Engineer: The target is a bacterial HEPN domain-containing protein: MNKKVEPSVAEEWLKIARKDWQRIGRNLRAHDLEAGAFFLQQSLEKYLKAFLLSQEWKLRKIHELDALLDEALRHDPALEVFRDLCERVSGYYFAERYPPLGAFDLDPEDLREDLKAARSFVKTMFPDEKLGRS

The starting design is a 64-residue minibinder: MKMTVLILERYPSEGYYMAMVAVRYETPKGKEKFRIYVLKVKESDTDEEVAEQVAEKIERFLAQ

Backbone model:
Amino acid sequence: MNKKVEPSVAEEWLKIARKDWQRIGRNLRAHDLEAGAFFLQQSLEKYLKAFLLSQEWKLRKIHELDALLDEALRHDPALEVFRDLCERVSGYYFAERYPPLGAFDLDPEDLREDLKAARSFVKTMFPDEKLGRS
Amino acid sequence: MKMTVLILERYPSEGYYMAMVAVRYETPKGKEKFRIYVLKVKESDTDEEVAEQVAEKIERFLAQ
């Protein structure tokens, strides 16, 4: 019987989540708030998927942070405190993907606060995760 | 506090029902802000009920 030892899918998702996390800081240093916010959303989506896959969740095509959070609550109900963050950060995706629907301006203070909360969120899912300066 | 809420899209996603909602609001200090929320809603929620859900979240956020 031939069984292939596959790499941890959760570890693969962690690698790309970390890449997007580093892109947040690089874009903020370049004064590109919209790109920084976009990669914050991308990083959290991938961290959430990594967390779920580490809990033996089968990969599903869910992209909304709020829905991924509902899946994650089945494994760690304490994550509910990050609900509002998930709902807010999802909106950052559209700053990069659609023409503005009006005068959509990122407030740097809001992004800084969301990044601080996002750091706590990642540390709650992965207590040993080493997040670089951003 | 004055808010303008616009439901941009409501859609099913992998066993969930979602709303994408644009919000314009004013902080207590008079600063005008725009945000987009993406949240789970009930398919049976009216647009008014979805808007109320988002307004309540913003009011809680500003009360911190």
């Amino acid at each position: 019987m031939n069984k292939k030892v596959e790499p941890s899918v959760a570890e693969e998702w962690l690698k790309i989540a970390r890449k997007d996390w580093q892109r947040i800081g690089r874009n903020l240093r370049a004064h590109d708030l919209e790109a920084g916010a976009f990669f914050l959303q991308q990083s959290l989506e991938k961290y959430l998927k990594a967390f779920l896959l580490s809990q033996e969740w089968k990969l599903r095509k869910i992209h909304e942070l709020d829905a991924l959070l509902d899946e994650a609550l089945r494994h760690d109900p304490a994550l509910e405190v990050f609900r509002d963050l998930c709902e807010r950060v999802s909106g950052y995706y559209f700053a990069e993907r659609y023409p503005p629907l009006g005068a959509f301006d990122l407030d740097p203070e809001d992004l800084r606060e969301d990044l601080k909360a996002a750091r706590s969120f990642v540390k709650t899912m992965f207590p040993d995760e080493k997040l670089g300066r951003s | 506090m004055k808010m303008t809420v616009l439901i941009l899209e409501r859609y099913p996603s992998e066993g969930y029902y979602m709303a994408m909602v644009a919000v314009r609001y004013e902080t207590p200090k008079g600063k005008e802000k725009f945000r987009i929320y993406v949240l789970k809603v009930k398919e049976s929620d009216t647009d008014e009920e979805v808007a109320e859900q988002v307004a309540e979240k913003i009011e809680r956020f500003l009360a911190q």

Where do they meet?

Analyst: The binder's strands and helix lie against a largely helical site. It includes the target's acidic E64, D70, D84, E87 and D110, its basic R88, and its aromatic F94, Y98 and F104. All structures and binding effects here are computed, not measured.

Engineer: Call the best design so far the baseline. Were the binder to carry V38K, how would it fare?

Analyst: Likely worse than the baseline. V38, on strand 3, rests against the target's E64, S90 and F94 and makes a backbone hydrogen bond with its E87. Lysine keeps these contacts and adds a salt bridge to E64, but binder Y11 stops packing against E64, and binder Y16 loses its hydrogen bond to target E71. The bridge may not repay the cost of fitting a long, charged side chain here.

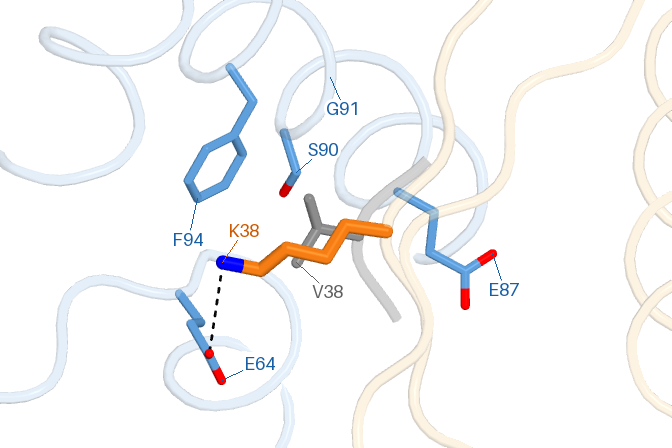
V38K is shown with the old side chain in gray, the new one in orange, and target E64, E87, S90 and F94 in blue. In every panel, a dashed line is a polar contact in that particular model; only those that persist from model to model count as bonds in the text.

Engineer: How does I36K affect recognition of the target?

Analyst: Predicted recognition is essentially the same. Both side chains sit against target G91 from strand 3. Lysine adds hydrogen bonds to the backbone of target A95 and Y98, perhaps only making up for the water it sheds. The baseline keeps I36.

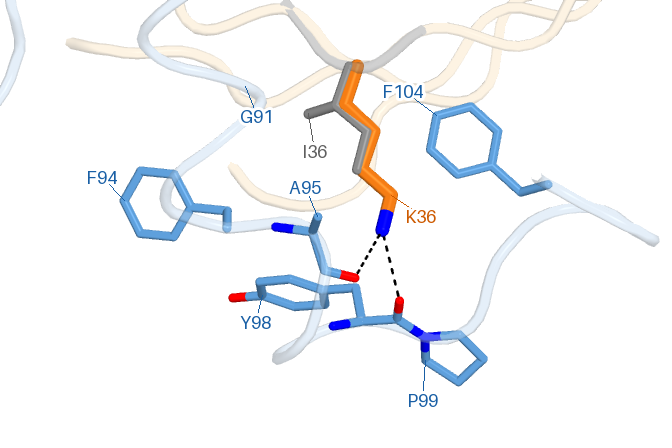
I36K is shown with target G91, A95 and Y98.

Engineer: Tell me whether F34V changes binding.

Analyst: It is predicted to strengthen it. This strand 3 residue touches target F104 before and after, so the contacts don't explain the gain. Valine's preference for strands may contribute. F34V enters the baseline.

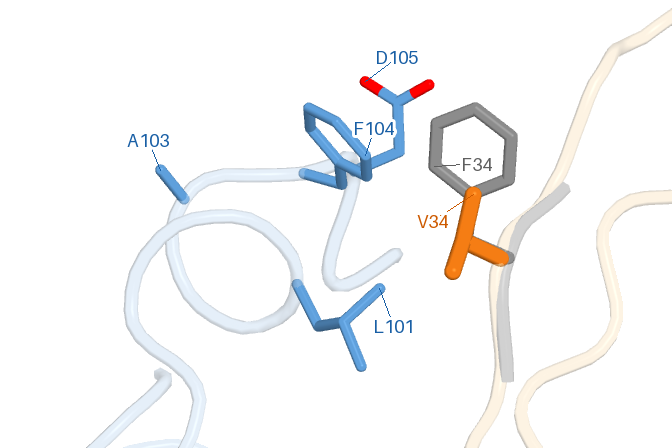
F34V is shown with target L101 and F104.

Engineer: Predict the consequence of E9A for target engagement.

Analyst: Probably no change. E9, on strand 1, hydrogen-bonds to target Y98, while alanine makes no lasting contact. That bond seems to be worth little, and the substitution is not kept.

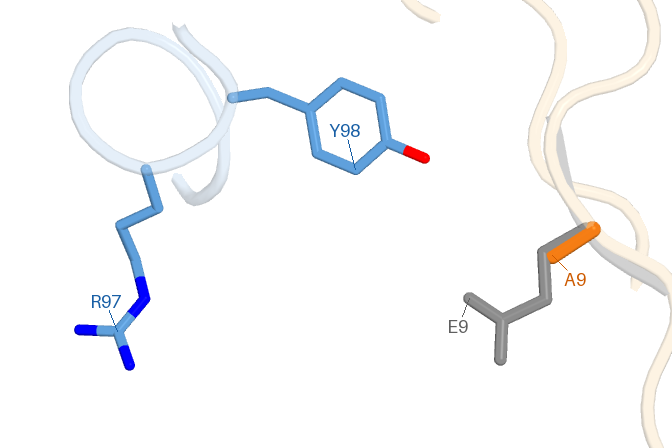
E9A is shown with target R97 and Y98.

Engineer: How does the binder compare with the baseline after K57H?

Analyst: It is expected to bind worse. From the binder's helix, K57 forms salt bridges with target D84 and E87. Histidine packs against and hydrogen-bonds to both, and to target R88, but the bridges go. Since histidine is mostly neutral, I infer that charge matters more beside this acidic pair than extra contacts do.

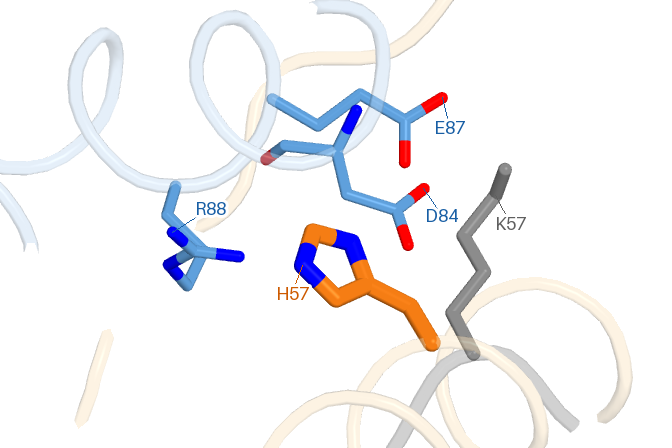
K57H is shown with target D84, E87 and R88.

Engineer: In which direction does M20W shift affinity?

Analyst: Downward; predicted affinity drops sharply. Either residue on strand 2 meets target F94 and Y98. With tryptophan, however, binder E14 loses contact with target I62, and binder Y16 loses its packing against target D70 and its hydrogen bond to E71. The rigid, bulky ring may pry open an interface that flexible methionine fits.

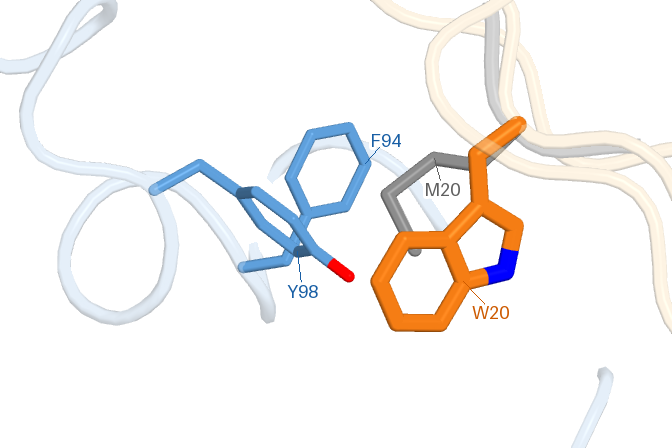
M20W is shown with target F94 and Y98.

Engineer: Were the next step Y17L, how would the binder fare?

Analyst: Likely better than the baseline. Neither residue at this strand 2 position holds a contact with the target. Elsewhere, binder F61 gains packing against target D110 and E113, and binder K57 against target D84, while binder R35 comes away from D110. Leucine may act indirectly, by changing how the binder's helix settles. Y17L is carried forward.

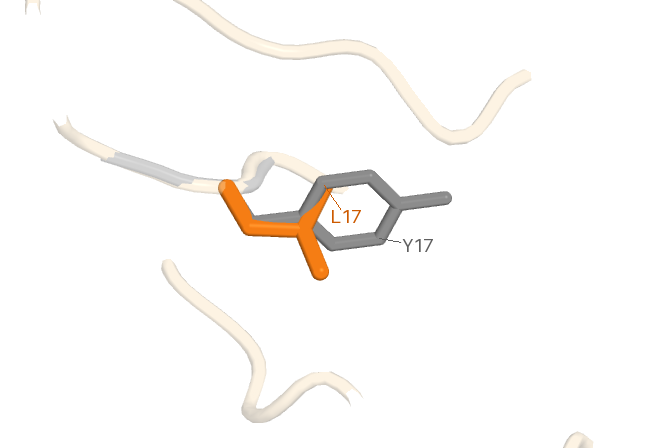
Y17L is shown with no target residue close enough to draw.

Engineer: Help me understand the effect of R24H on recognition.

Analyst: Recognition improves in the prediction. This strand 2 position also lacks a stable target contact before and after. Binder I36 gains contact with target A95, and binder K33 stops packing against target D110. Those shifts don't clearly explain the gain, but R24H joins the baseline.

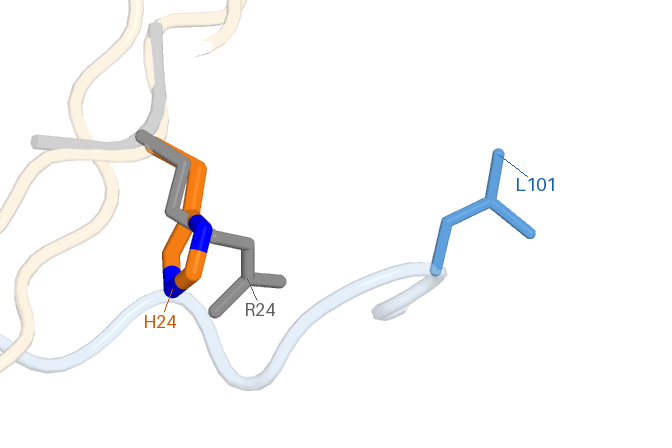
R24H is shown with target L101.

Engineer: Tell me whether R35Q changes binding.

Analyst: It strengthens modelled binding. R35, on strand 3, has a salt bridge to target D114 and a hydrogen bond to target Y92, but it presses its positive charge close to the target's R88. Glutamine gives up both bonds and instead hydrogen-bonds to R88's side chain and backbone. Binder Y37 gains a hydrogen bond to R88 too. Turning repulsion into pairing plausibly outweighs the losses, and R35Q is kept.

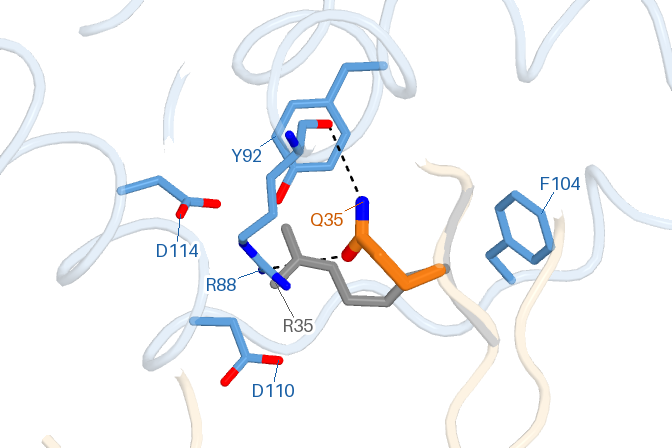
R35Q is shown with target R88, Y92 and D114.

Engineer: What does Y16E mean for target engagement?

Analyst: Probably weaker engagement. Y16, on strand 2, lies across target A67, D70 and E71 and hydrogen-bonds to E71. Glutamate loses all that and puts a negative charge near D70, which likely repels it. Binder E14 also loses its backbone hydrogen bond to the target's R60.

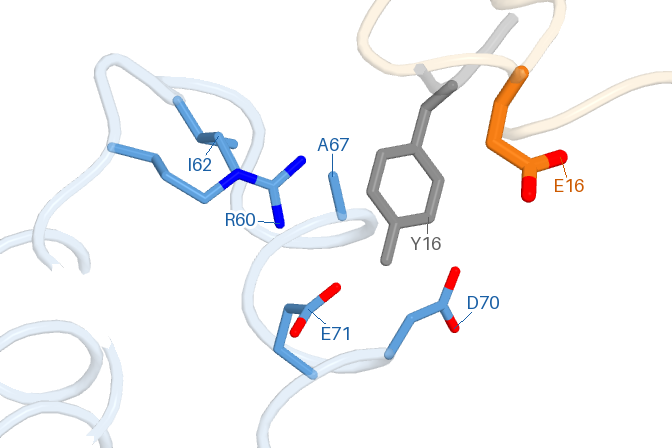
Y16E is shown with target A67, D70 and E71.

Engineer: Is the binder better or worse after A22Q?

Analyst: It is predicted to bind about the same. Alanine and glutamine both reach target L101 from strand 2, and the added amide finds no bonding partner on the target. A22 stays.

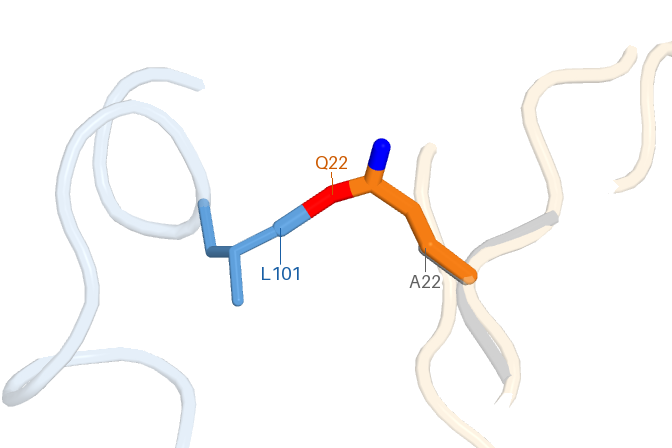
A22Q is shown with target L101.

Engineer: Predict the direction in which F61A shifts affinity.

Analyst: Downward, and likely by a large margin. F61 extends from the binder's helix to lie against target R88, D110 and E113. Alanine keeps none of these contacts, and binder K57 no longer packs against target D84. The ring appears to be an anchor, probably resting on the carbon portions of those charged side chains.

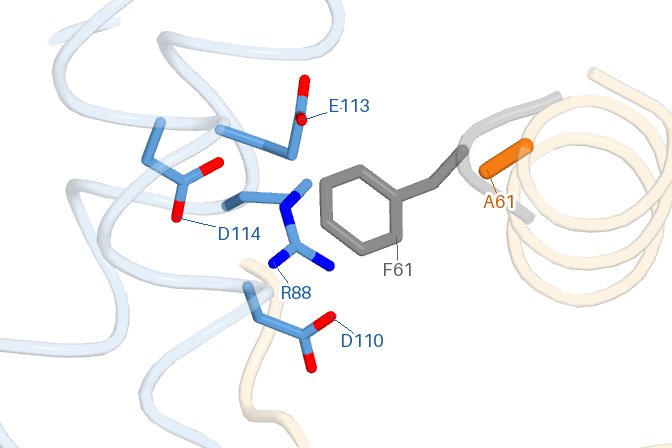
F61A is shown with target R88, D110 and E113.

Engineer: How would a binder carrying K40L fare?

Analyst: Likely on par with the baseline. K40, on strand 3, forms a salt bridge with target D70 but sits near the target's positive R83. Leucine removes both the attraction and the repulsion, nestles against target D66, A67 and D70, and retains the backbone hydrogen bond to D66. These effects may cancel, and K40 stays.

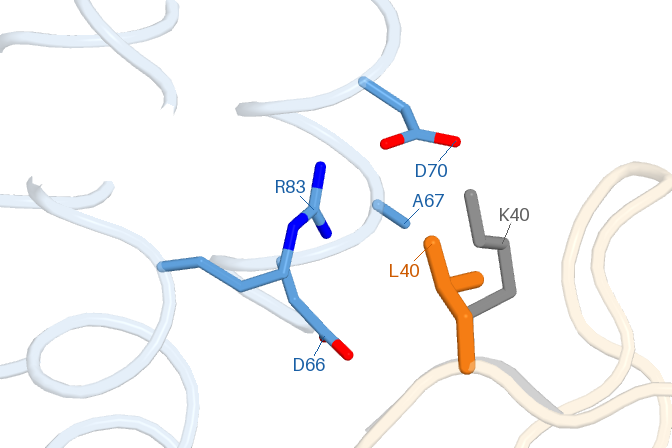
K40L is shown with target D66, A67, D70 and R83.

Engineer: What effect does Y37M have on recognition?

Analyst: Predicted recognition suffers. Methionine still meets target E87 and R88 from strand 3, but it lacks the tyrosine's hydrogen bond to R88. Binder Q35 also stops packing against R88. The hydroxyl, the ring or both may matter; this step cannot separate them.

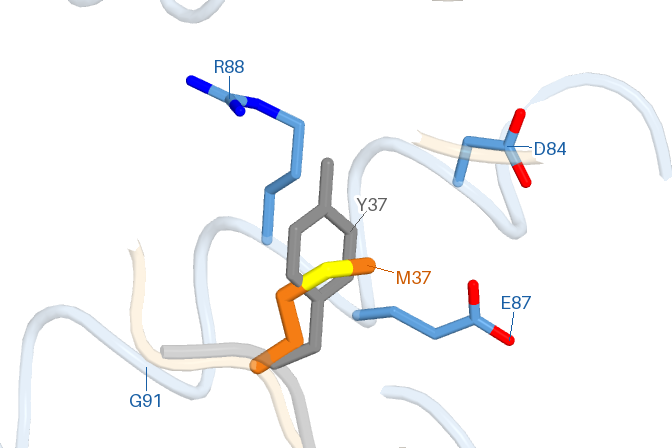
Y37M is shown with target E87 and R88.

Engineer: Tell me whether Y11R changes binding.

Analyst: Yes, binding is expected to be compromised. Y11, on strand 1, both leans on and hydrogen-bonds to target E64. Arginine replaces that with a salt bridge, while binder E9, S13 and E14 lose their hydrogen bonds to target Y98, E64 and R60, respectively. The new charge pair seems to unsettle the surrounding network.

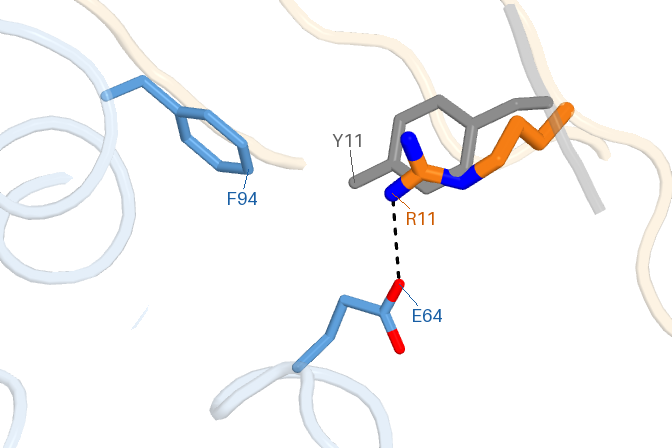
Y11R is shown with target E64 and F94.

Engineer: Predict the consequence of F61I for engagement.

Analyst: Probably far weaker engagement. Where phenylalanine spans target R88, D110 and E113 from the helix, isoleucine only grazes R88. Binder Q35 and Y37 lose their hydrogen bonds to R88 as well. Taken with F61A, this suggests that the position needs the ring's reach and shape as well as its hydrophobicity.

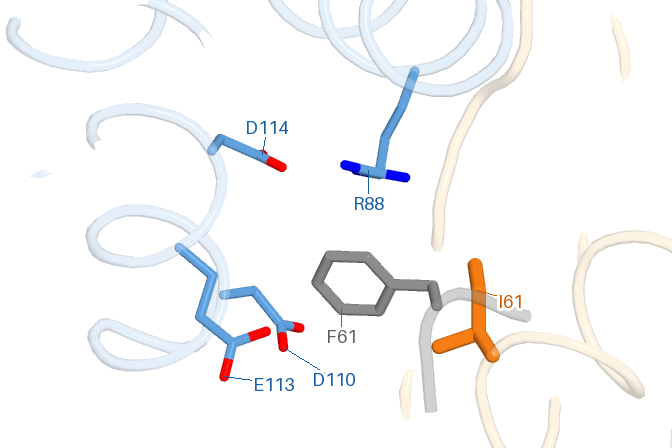
F61I is shown with target R88, D110 and E113.

Engineer: Is the binder better or worse after A22Y?

Analyst: Computed binding is about the same, so the baseline stands. Tyrosine contacts target L101 just as alanine does, and binder K33 regains packing against target D110 with no evident benefit. As with glutamine, this strand 2 position seems to tolerate size without rewarding it.

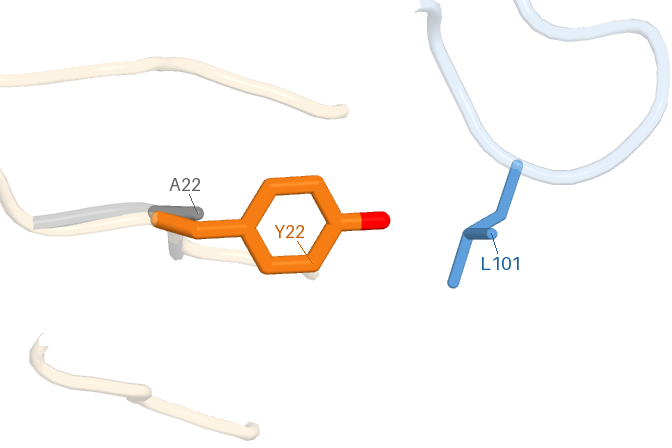
A22Y is shown with target L101.

Engineer: Which design comes out best overall?

Analyst: The one carrying Y17L, R24H, F34V and R35Q, which has a confidently modelled interface and is predicted to bind far better than the start: MKMTVLILERYPSEGYLMAMVAVHYETPKGKEKVQIYVLKVKESDTDEEVAEQVAEKIERFLAQ

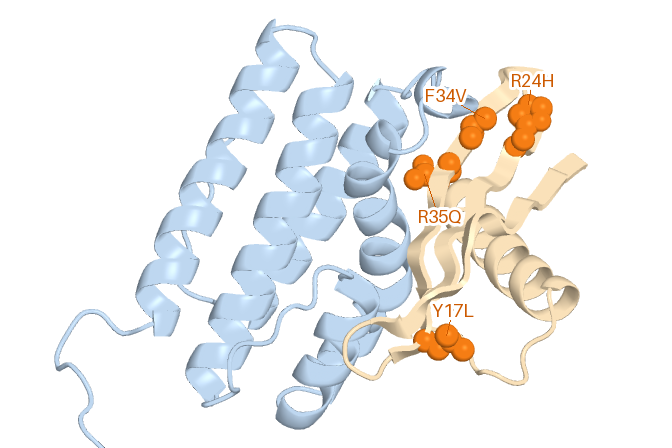
The final complex is shown with the target in pale blue, the binder in pale orange, and the side chains changed by Y17L, R24H, F34V and R35Q as orange spheres.

Engineer: What does this target want from a binder?

Analyst: The predictions favor surrounding the target's R88 with an aromatic ring at binder position 61, tyrosine at 37 and a neutral hydrogen-bonding side chain at 35. Next to these, a positive charge at 57 suits target D84 and E87. Toward target E64 and F94, they favor the binder's compact V38, flexible M20 and hydrogen-bonding Y11, with its Y16 covering target A67, D70 and E71.

They also prefer valine at binder position 34, leucine at 17 and histidine at 24, the last two without steady target contact. Binder positions 9, 22, 36 and 40 tolerate the substitutions tried.

The predictions argue against shrinking the binder's F61, crowding position 20, or placing like charges at 16 beside target D70 and at 35 beside target R88. They also argue against trading the packing at 11 or 38 for a salt bridge to target E64: even on this acidic surface, a positive charge appears to help only where the side chain fits.